The starting design is a 125-residue nanobody, modelled against RAD50-interacting protein 1 from Aphidini aphids, or possibly one domain of it. All structures and binding effects here come from computation, and none has been measured.

Target: MIKIFSNWIHVNLKIKYIFFRWHIMESLVDENKYSITDSGWMMYETLTENLNTLNKSLPASLFNKCWPILATKMSTFLFNDILLANMFNRGGAQHLLCDIRYKLLPIFSKYTVKPSIYIERLLEACRVLNYEPNFKPVTLKRNEISEILLHRIEHGNMLELE

Starting design: QVQLVESGGGLVQAGGSLRLSCAASGREARRFPLGWFRQAPGKEREFVAAIRRTGGITYYADSVKGRFTISRDNAKNTVYLQMNSLKPEDTAVYYCAALYRAYSSDILPEDVAYWGQGTQVTVSS

In silico complex, binder last:
């Protein structure tokens, strides 16, 4: 079961976020204009549908063990293979944080009143990447914060692309 | 801005080894994943290897797996390509690259932020 979920995540990720160009995204004027792009939406829709199907198909005790494992695997992938694998301009950093807040978290809100607990390190990392004012991370070590910040590009670099 | 300067190219017999070096400089040089591309005469540039800034995470083209090893010295901002068991088809100009992303071996020239000038590697039979 967990291996099936791991394989599903791996296959879907080849089609979705790995082709995103996080270093050249347009900055968001405000979050009301946020929309998930075509390459991102399929992953979150597939995850939503698969979780709904499992919830209906499994005994409650087994489902309650499964969905937190999937949340952790998704969080680990987004942290290690998206955030730490890419350079981000301001727009890219904004987009990733918005995807976490407005697409990923609501998926798990159906199953817990505190979905952020299961992805706390990822959420903190995205807020660090966005230079959120007055934010003090509690789950990230000092060296992790320093590493995350190196993935942010200064604004001048985004004009070097064709 | 980032400048990349390659060294270590040359002529070597098949089965031999070479070690390429690339020194990265500039105020943003530390931020980037680093890698190597190569271009044989009449062919397009192709990905060879990449290494992330931390964690020792590396990626290789299938044609070089098991023969080439990429490594990085972050204190010197220098990336190395150890090339063993060289074949005539490895003959190319090798380019150092600073990358916008490094998550798999599917790295394209459009993922490159900065290129080096290249160093020639020639493998004779």
């Amino acid at each position: 079961m967990i291996k099936i979920f791991s394989n599903w995540i791996h296959v879907n990720l080849k089609i979705k976020y790995i082709f995103f160009r996080w270093h050249i995204m347009e900055s968001l004027v405000d979050e009301n204009k946020y929309s998930i792009t075509d390459s991102g939406w399929m992953m979150y829709e597939t995850l939503t549908e698969n979780l709904n199907t499992l919830n209906k198909s499994l005994p409650a005790s087994l489902f309650n063990k499964c969905w937190p494992i999937l949340a952790t695997k998704m969080s680990t992938f987004l942290f290690n293979d998206i955030l730490l694998a890419n350079m981000f301009n301001r727009g890219g950093a904004q987009h990733l944080l918005c995807d976490i807040r407005y697409k990923l978290l609501p998926i798990f809100s159906k199953y817990t009143v505190k979905p952020s607990i299961y992805i706390e390190r990822l959420l903190e990392a995205c807020r660090v990447l966005n230079y959120e004012p007055n934010f003090k991370p509690v789950t990230l070590k000092r060296n992790e914060i320093s590493e995350i910040l190196l993935h942010r590009i200064e604004h001048g670099n985004m004009l070097e692309l064709e | 801005q980032v400048q990349l300067v390659e060294s270590g190219g040359g002529l070597v017999q098949a089965g031999g080894s070479l070690r390429l070096s690339c020194a990265a400089s500039g105020r943003e040089a530390r931020r980037f994943p680093l890698g190597w591309f190569r271009q044989a005469p009449g062919k397009e540039r192709e990905f060879v290897a990449a290494i992330r800034r931390t964690g020792g995470i590396t990626y290789y083209a299938d044609s070089v797996k098991g023969r080439f090893t990429i490594s990085r010295d972050n204190a010197k901002n220098t990336v190395y390509l150890q090339m063993n068991s060289l074949k005539p088809e490895d003959t190319a100009v090798y380019y150092c690259a600073a990358l916008y992303r490094a998550y798999s071996s599917d790295i394209l020239p459009e993922d490159v932020a900065y290129w080096g000038q290249g160093t020639q590697v020639t493998v004779s039979s």

Numbering runs sequentially along each chain rather than by an antibody scheme. In CDR1, R31 reaches target L149, L150, R152 and E154, while F32 rests on target M87. In CDR2, R52 and R53 form salt bridges with target D81 and E147, respectively. CDR3 pairs its backbone with target A85 and M87, lays Y100 against target H23, M87 and I153, and extends to target I18, R21 and E160. Each step is compared with the current lead, initially this design.

Step 1. Is it correct to say that the G55F, R101N, Y103P variant outperforms the starting design in binding the target?

Prediction: Incorrect; it underperforms badly. Binder G55 has no steady contact, but R101 hydrogen-bonds to the backbone of target I18, and Y103 lies against target I18 and A85. The variant cannot be placed reliably. A shorter residue at 101 and a backbone-restricting proline at 103 could both disturb CDR3, though their effects cannot be separated from that of G55F.

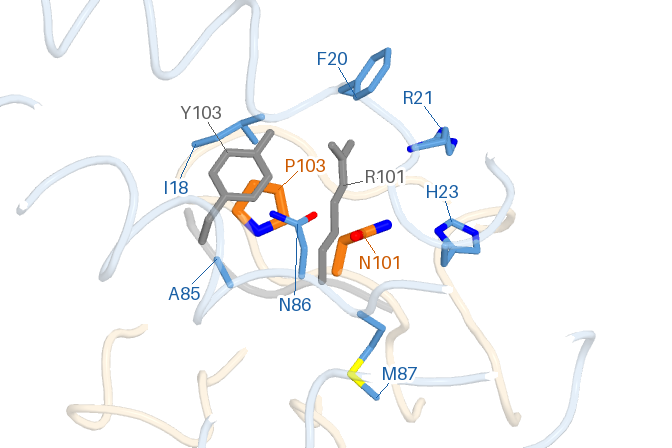
R101N and Y103P near target I18, A85 and N86, with old side chains in gray, new ones in orange and target residues in blue. Each close-up shows one of several predicted models, with close polar atoms joined by dashes; the text goes by what most predictions agree on, which may be fewer bonds.

Step 2. Does R52T raise binding?

Prediction: It doesn't; it lowers it sharply. Binder R52 forms a salt bridge with target D81, hydrogen-bonds to the backbone of N80 and leans on A85. With threonine, no dependable binding mode emerges. This short, neutral side chain presumably supplies neither the reach nor the charge the site needs.

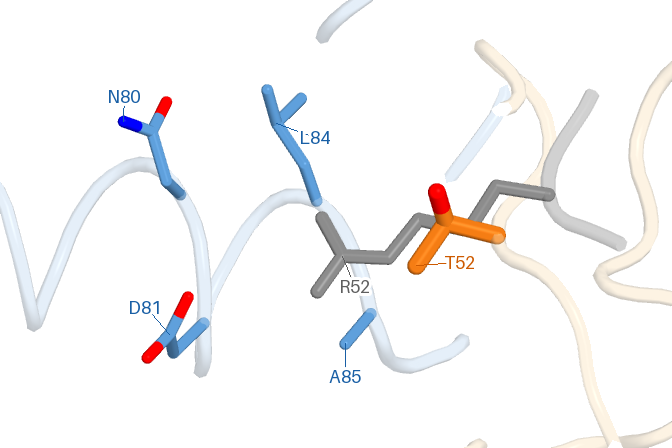
R52T beside target N80, D81, L84 and A85.

Step 3. How would Y100F change the interaction with the target?

Prediction: It likely wouldn't change it. Phenylalanine keeps the contacts with target H23 and I153 and the backbone hydrogen bond to M87, but loses the packing against M87. Binder D111 also loses its salt bridge to target R21. The tyrosine hydroxyl appears dispensable, and the starting design remains the current lead.

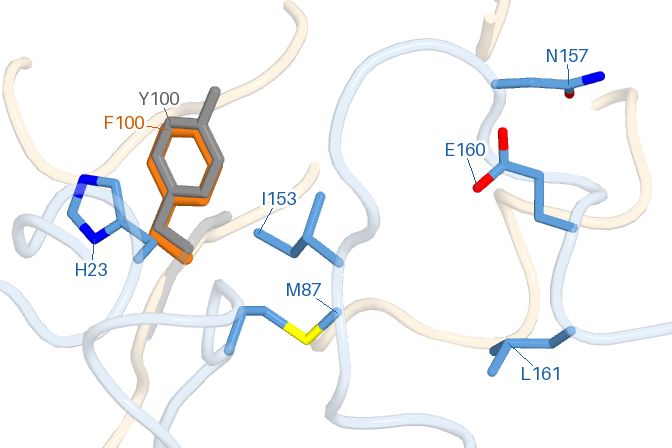
Y100F among target H23, M87 and I153.

Step 4. Is the Y100W, R101K, Y114W variant likely to gain or lose affinity?

Prediction: Likely to gain affinity, so it becomes the current lead. W100 keeps all of tyrosine's contacts with a broader ring. K101 retains the contacts with target I18 and N86 and adds a hydrogen bond to the backbone of F20. Meanwhile, W114 gives up tyrosine's contact with target E160, and binder D111's salt bridge to target R21 disappears. Gains at 100 or 101 plausibly outweigh those losses, but neither substitution is isolated.

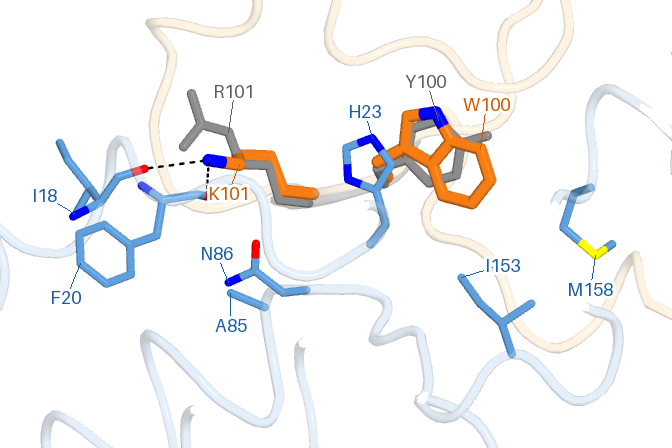
Y100W and R101K with target I18, F20, H23, N86 and I153.

Step 5. What happens to binding if we go with E28T, K101R and Y103P?

Prediction: Binding gets much weaker, and the variant's position on the target becomes uncertain. In the current lead, binder E28 touches target M158, K101 bonds to the backbone of target I18 and F20, and Y103 lies against target K14, I18, F77 and D81. Proline removes both the ring and the backbone NH at 103. Its presence in step 1 as well makes it a suspect, without proving the case.

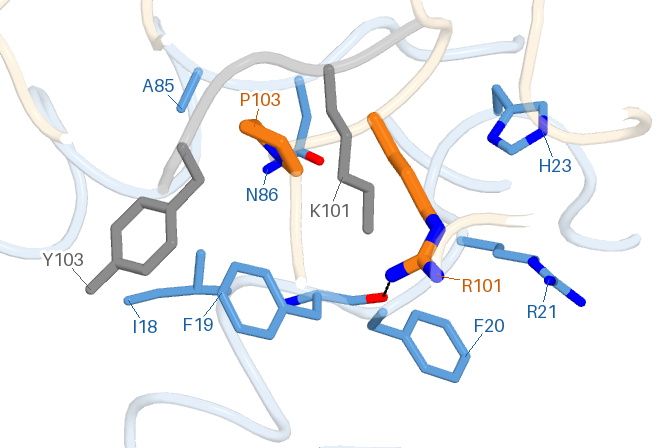
K101R and Y103P near target I18, F20, A85 and N86.

Step 6. If R30W and T54N were adopted, would they be worth keeping for binding purposes?

Prediction: Not especially; binding barely changes, and neither is carried forward. Binder R30 only grazes target L150, whereas tryptophan settles against it. N54 loses threonine's hydrogen bond and packing with target E147. The effects may cancel, or both may simply be small.

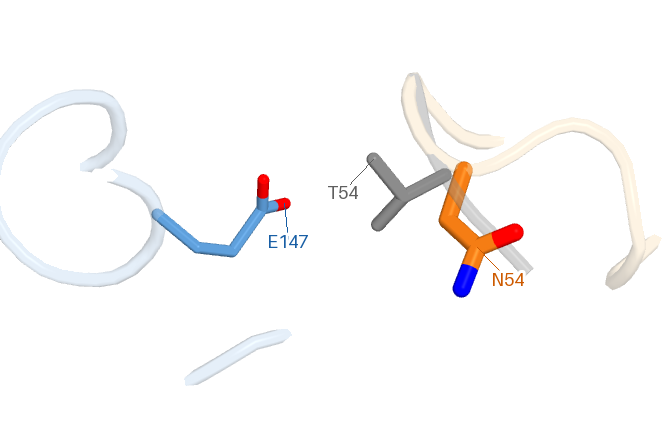
T54N beside target E147.

Step 7. Is it correct to say that the P33E, A102F, E110K variant outperforms the current lead?

Prediction: Incorrect; it falls far behind, with no trustworthy model of the complex. In the current lead, P33 touches target M87, A102 pairs backbone to backbone with target A85, and E110 makes a backbone hydrogen bond with target R21. The substitutions put a charge beside methionine, a bulky ring where the backbones meet, and a positive residue near arginine. Any of these could be responsible.

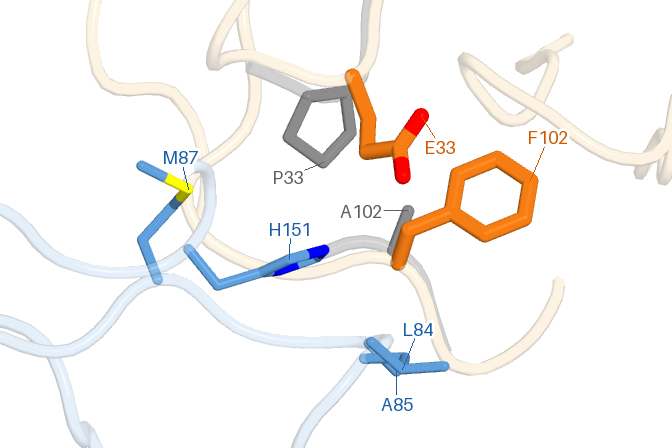
P33E and A102F near target L84, A85 and M87.

Step 8. Do R31I, R52A and W100Q together raise binding?

Prediction: They don't; they lower it greatly, leaving no reliable placement. Isoleucine cannot reproduce R31's side-chain hydrogen bond to the backbone of target R152, and alanine cannot replace R52's salt bridge to target D81. Glutamine removes the aromatic surface facing target H23, M87 and I153. Given step 2, losing R52 might suffice, so this says little about the other positions.

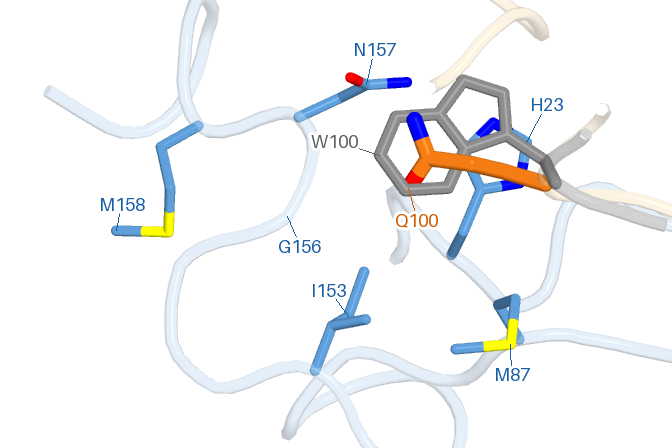
W100Q among target H23, M87 and I153.

Step 9. How would R31L, R53K and T54Y change the interaction?

Prediction: They would weaken it severely. In the current lead, R31 bonds to the backbone of target R152, R53 forms a salt bridge with target E147 while touching L150, and T54 also bonds to E147. The variant has no convincing pose to inspect. Leucine lacks arginine's hydrogen-bond donors, and lysine keeps the charge with a different reach and shape, but the blame cannot be assigned.

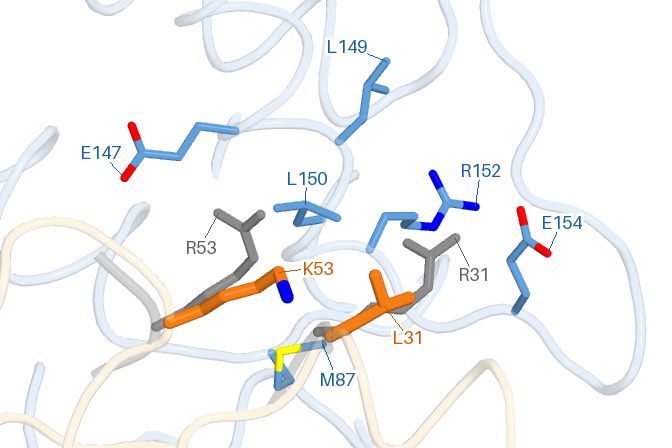
R31L and R53K near target E147, L150 and R152.

Step 10. Is the K101R, Y103R variant likely to gain or lose affinity?

Prediction: Likely to lose a great deal of affinity. R101 keeps lysine's contacts with target I18, F20 and N86. R103, however, touches only target I18, giving up tyrosine's contacts with K14, F77 and D81. That points toward position 103, where a positive charge may sit poorly near target K14, although K101R could contribute.

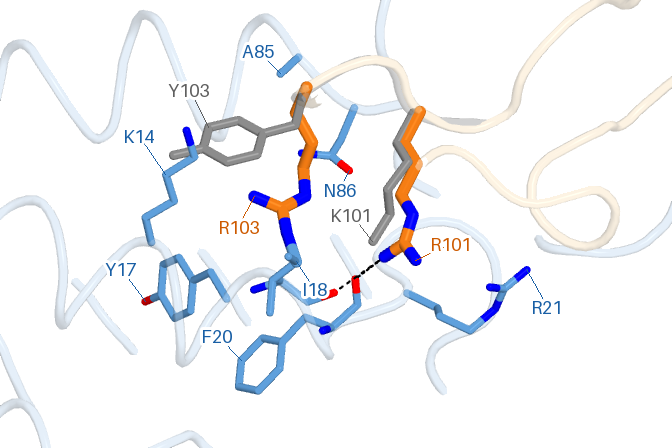
K101R and Y103R with target K14, Y17, I18, F20 and N86.

Step 11. What happens to binding if we go with R27E and L99I?

Prediction: Binding gets far weaker. Binder R27 only brushes target H155, as L99 does target M87, and neither replacement holds a steady contact. Such light contacts do not explain so large a drop. The charge reversal or a change in CDR3 shape might matter.

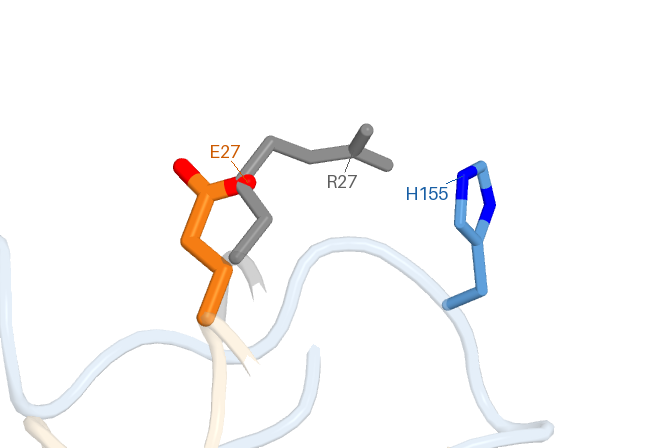
R27E beside target H155.

Step 12. If R31M were adopted, would it be worth keeping for binding purposes?

Prediction: No, binding declines with it. Methionine still lies against target L150 and picks up M87, but loses the contact with E154 and the hydrogen bond to the backbone of R152. Nonpolar packing apparently cannot replace arginine's polar tip, which also fits the results with isoleucine and leucine in steps 8 and 9.

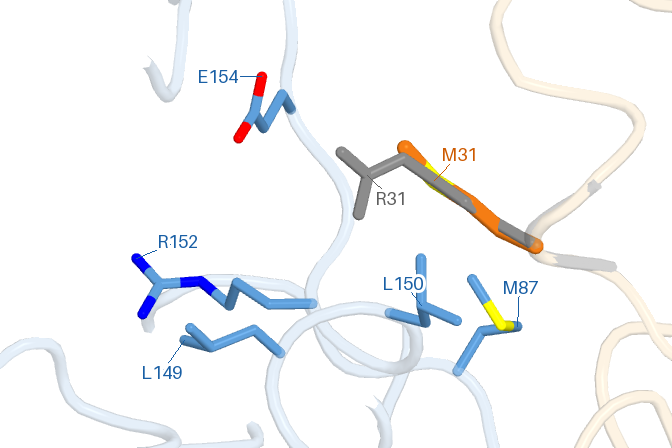
R31M with target M87, L150, R152 and E154.

Step 13. Is it correct to say that the T54Y variant outperforms the current lead?

Prediction: Incorrect; performance is on par, and T54 stays. Tyrosine remains against target E147 but drops the hydrogen bond. Together with step 6, this suggests that the bond is expendable. It also shifts suspicion in step 9 toward R31L, R53K or the combination.

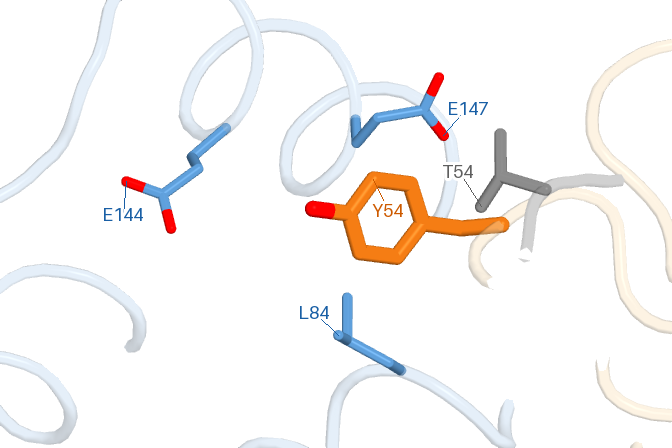
T54Y near target L84, E144 and E147.

Step 14. Do E28D and R52L together raise binding?

Prediction: They don't; they lower it steeply, and the binding mode is left unresolved. E28D shortens a side chain that touches target M158. Leucine at 52 is hydrophobic and can neither pair with target D81 nor donate a hydrogen bond to the backbone of N80. Since threonine and alanine there also accompany large losses, R52L is the likelier cause.

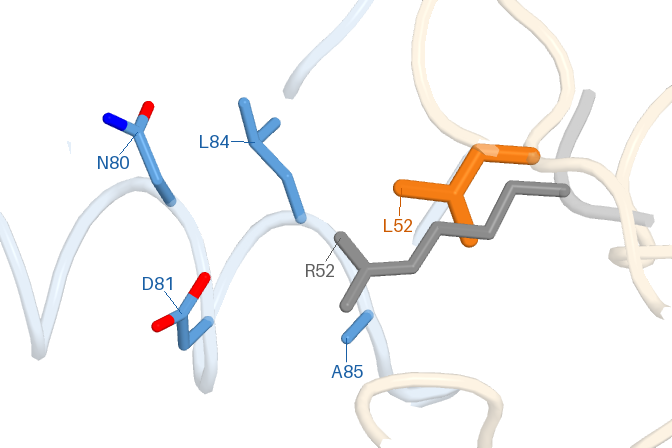
R52L beside target N80, D81, L84 and A85.

Step 15. How would Y103M change the interaction?

Prediction: It would strengthen it, making this variant the current lead. Methionine keeps the contacts with target K14 and I18, trades F77 and D81 for Y17, and gains a backbone hydrogen bond with K14. A flexible, uncharged side chain may fit this helix face better than a rigid ring does, without arginine's charge or proline's backbone constraint.

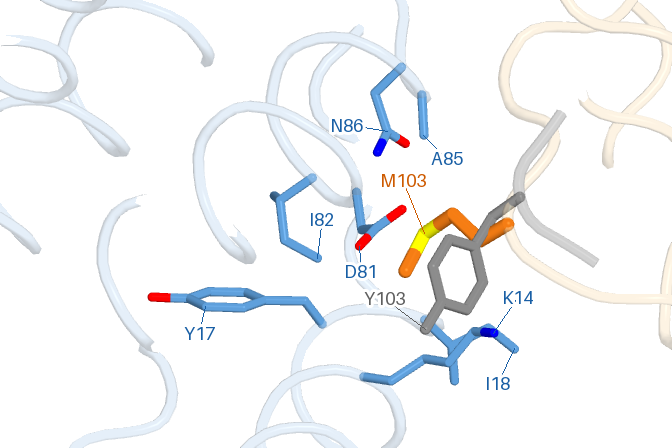
Y103M with target K14, Y17, I18 and D81.

Step 16. Is the E28D, W114Y variant likely to gain or lose affinity?

Prediction: Likely to gain affinity, and both substitutions are kept. Binder E28 has no steady contact in the current lead, whereas the shorter aspartate hydrogen-bonds to target H155. Position 114 returns to tyrosine, but neither ring holds a steady target contact. The new bond is the visible explanation, though the reversion may help indirectly.

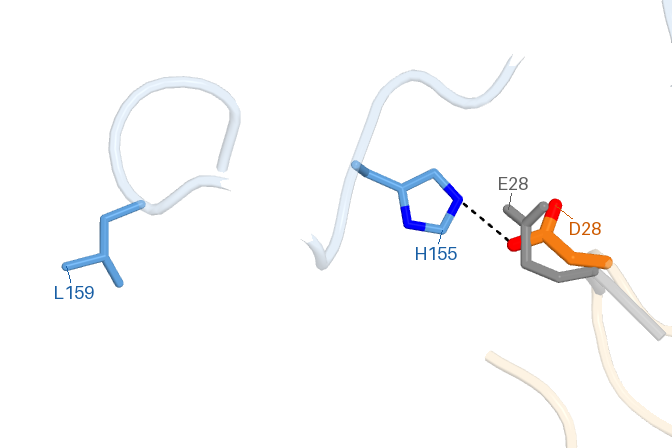
E28D near target H155 and L159.

The design from step 16 is the best overall. It carries E28D, Y100W, R101K and Y103M, has a confidently modelled interface, and is predicted to bind far better than the starting design.

Final design: QVQLVESGGGLVQAGGSLRLSCAASGRDARRFPLGWFRQAPGKEREFVAAIRRTGGITYYADSVKGRFTISRDNAKNTVYLQMNSLKPEDTAVYYCAALWKAMSSDILPEDVAYWGQGTQVTVSS

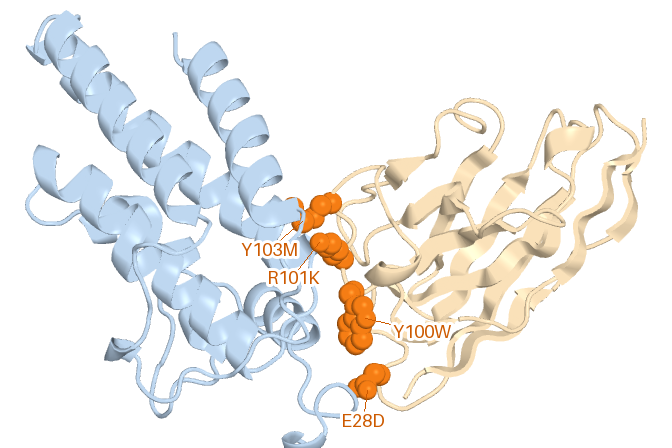
The whole final complex, with the target in pale blue, the binder in pale orange and side chains that differ from the start as orange spheres.

The predictions favor a binder anchored by arginines: R52 at target D81 and the backbone of N80, and R31 at the backbone of target L149 and R152. R53 pairs with target E147 and is worth retaining, though it is never changed alone. In CDR3, they favor an aromatic residue at 100 against target H23, M87 and I153, lysine at 101 reaching the backbone of target I18 and F20, and flexible, nonpolar methionine at 103 against target Y17 and I18. The backbone pairing of 100 and 102 with target M87 and A85 should be preserved, and alanine at 102 looks the safe choice. At the edge, R27 and D28 both hydrogen-bond to target H155, while positions 30 and 54 appear tolerant.

The clearest things to avoid are uncharged replacements for R52 and nonpolar ones for R31. Proline or arginine at 103 and the pairing of R27E with L99I are also disfavored, as is the trio P33E, A102F and E110K, although these warnings rest only on combined substitutions.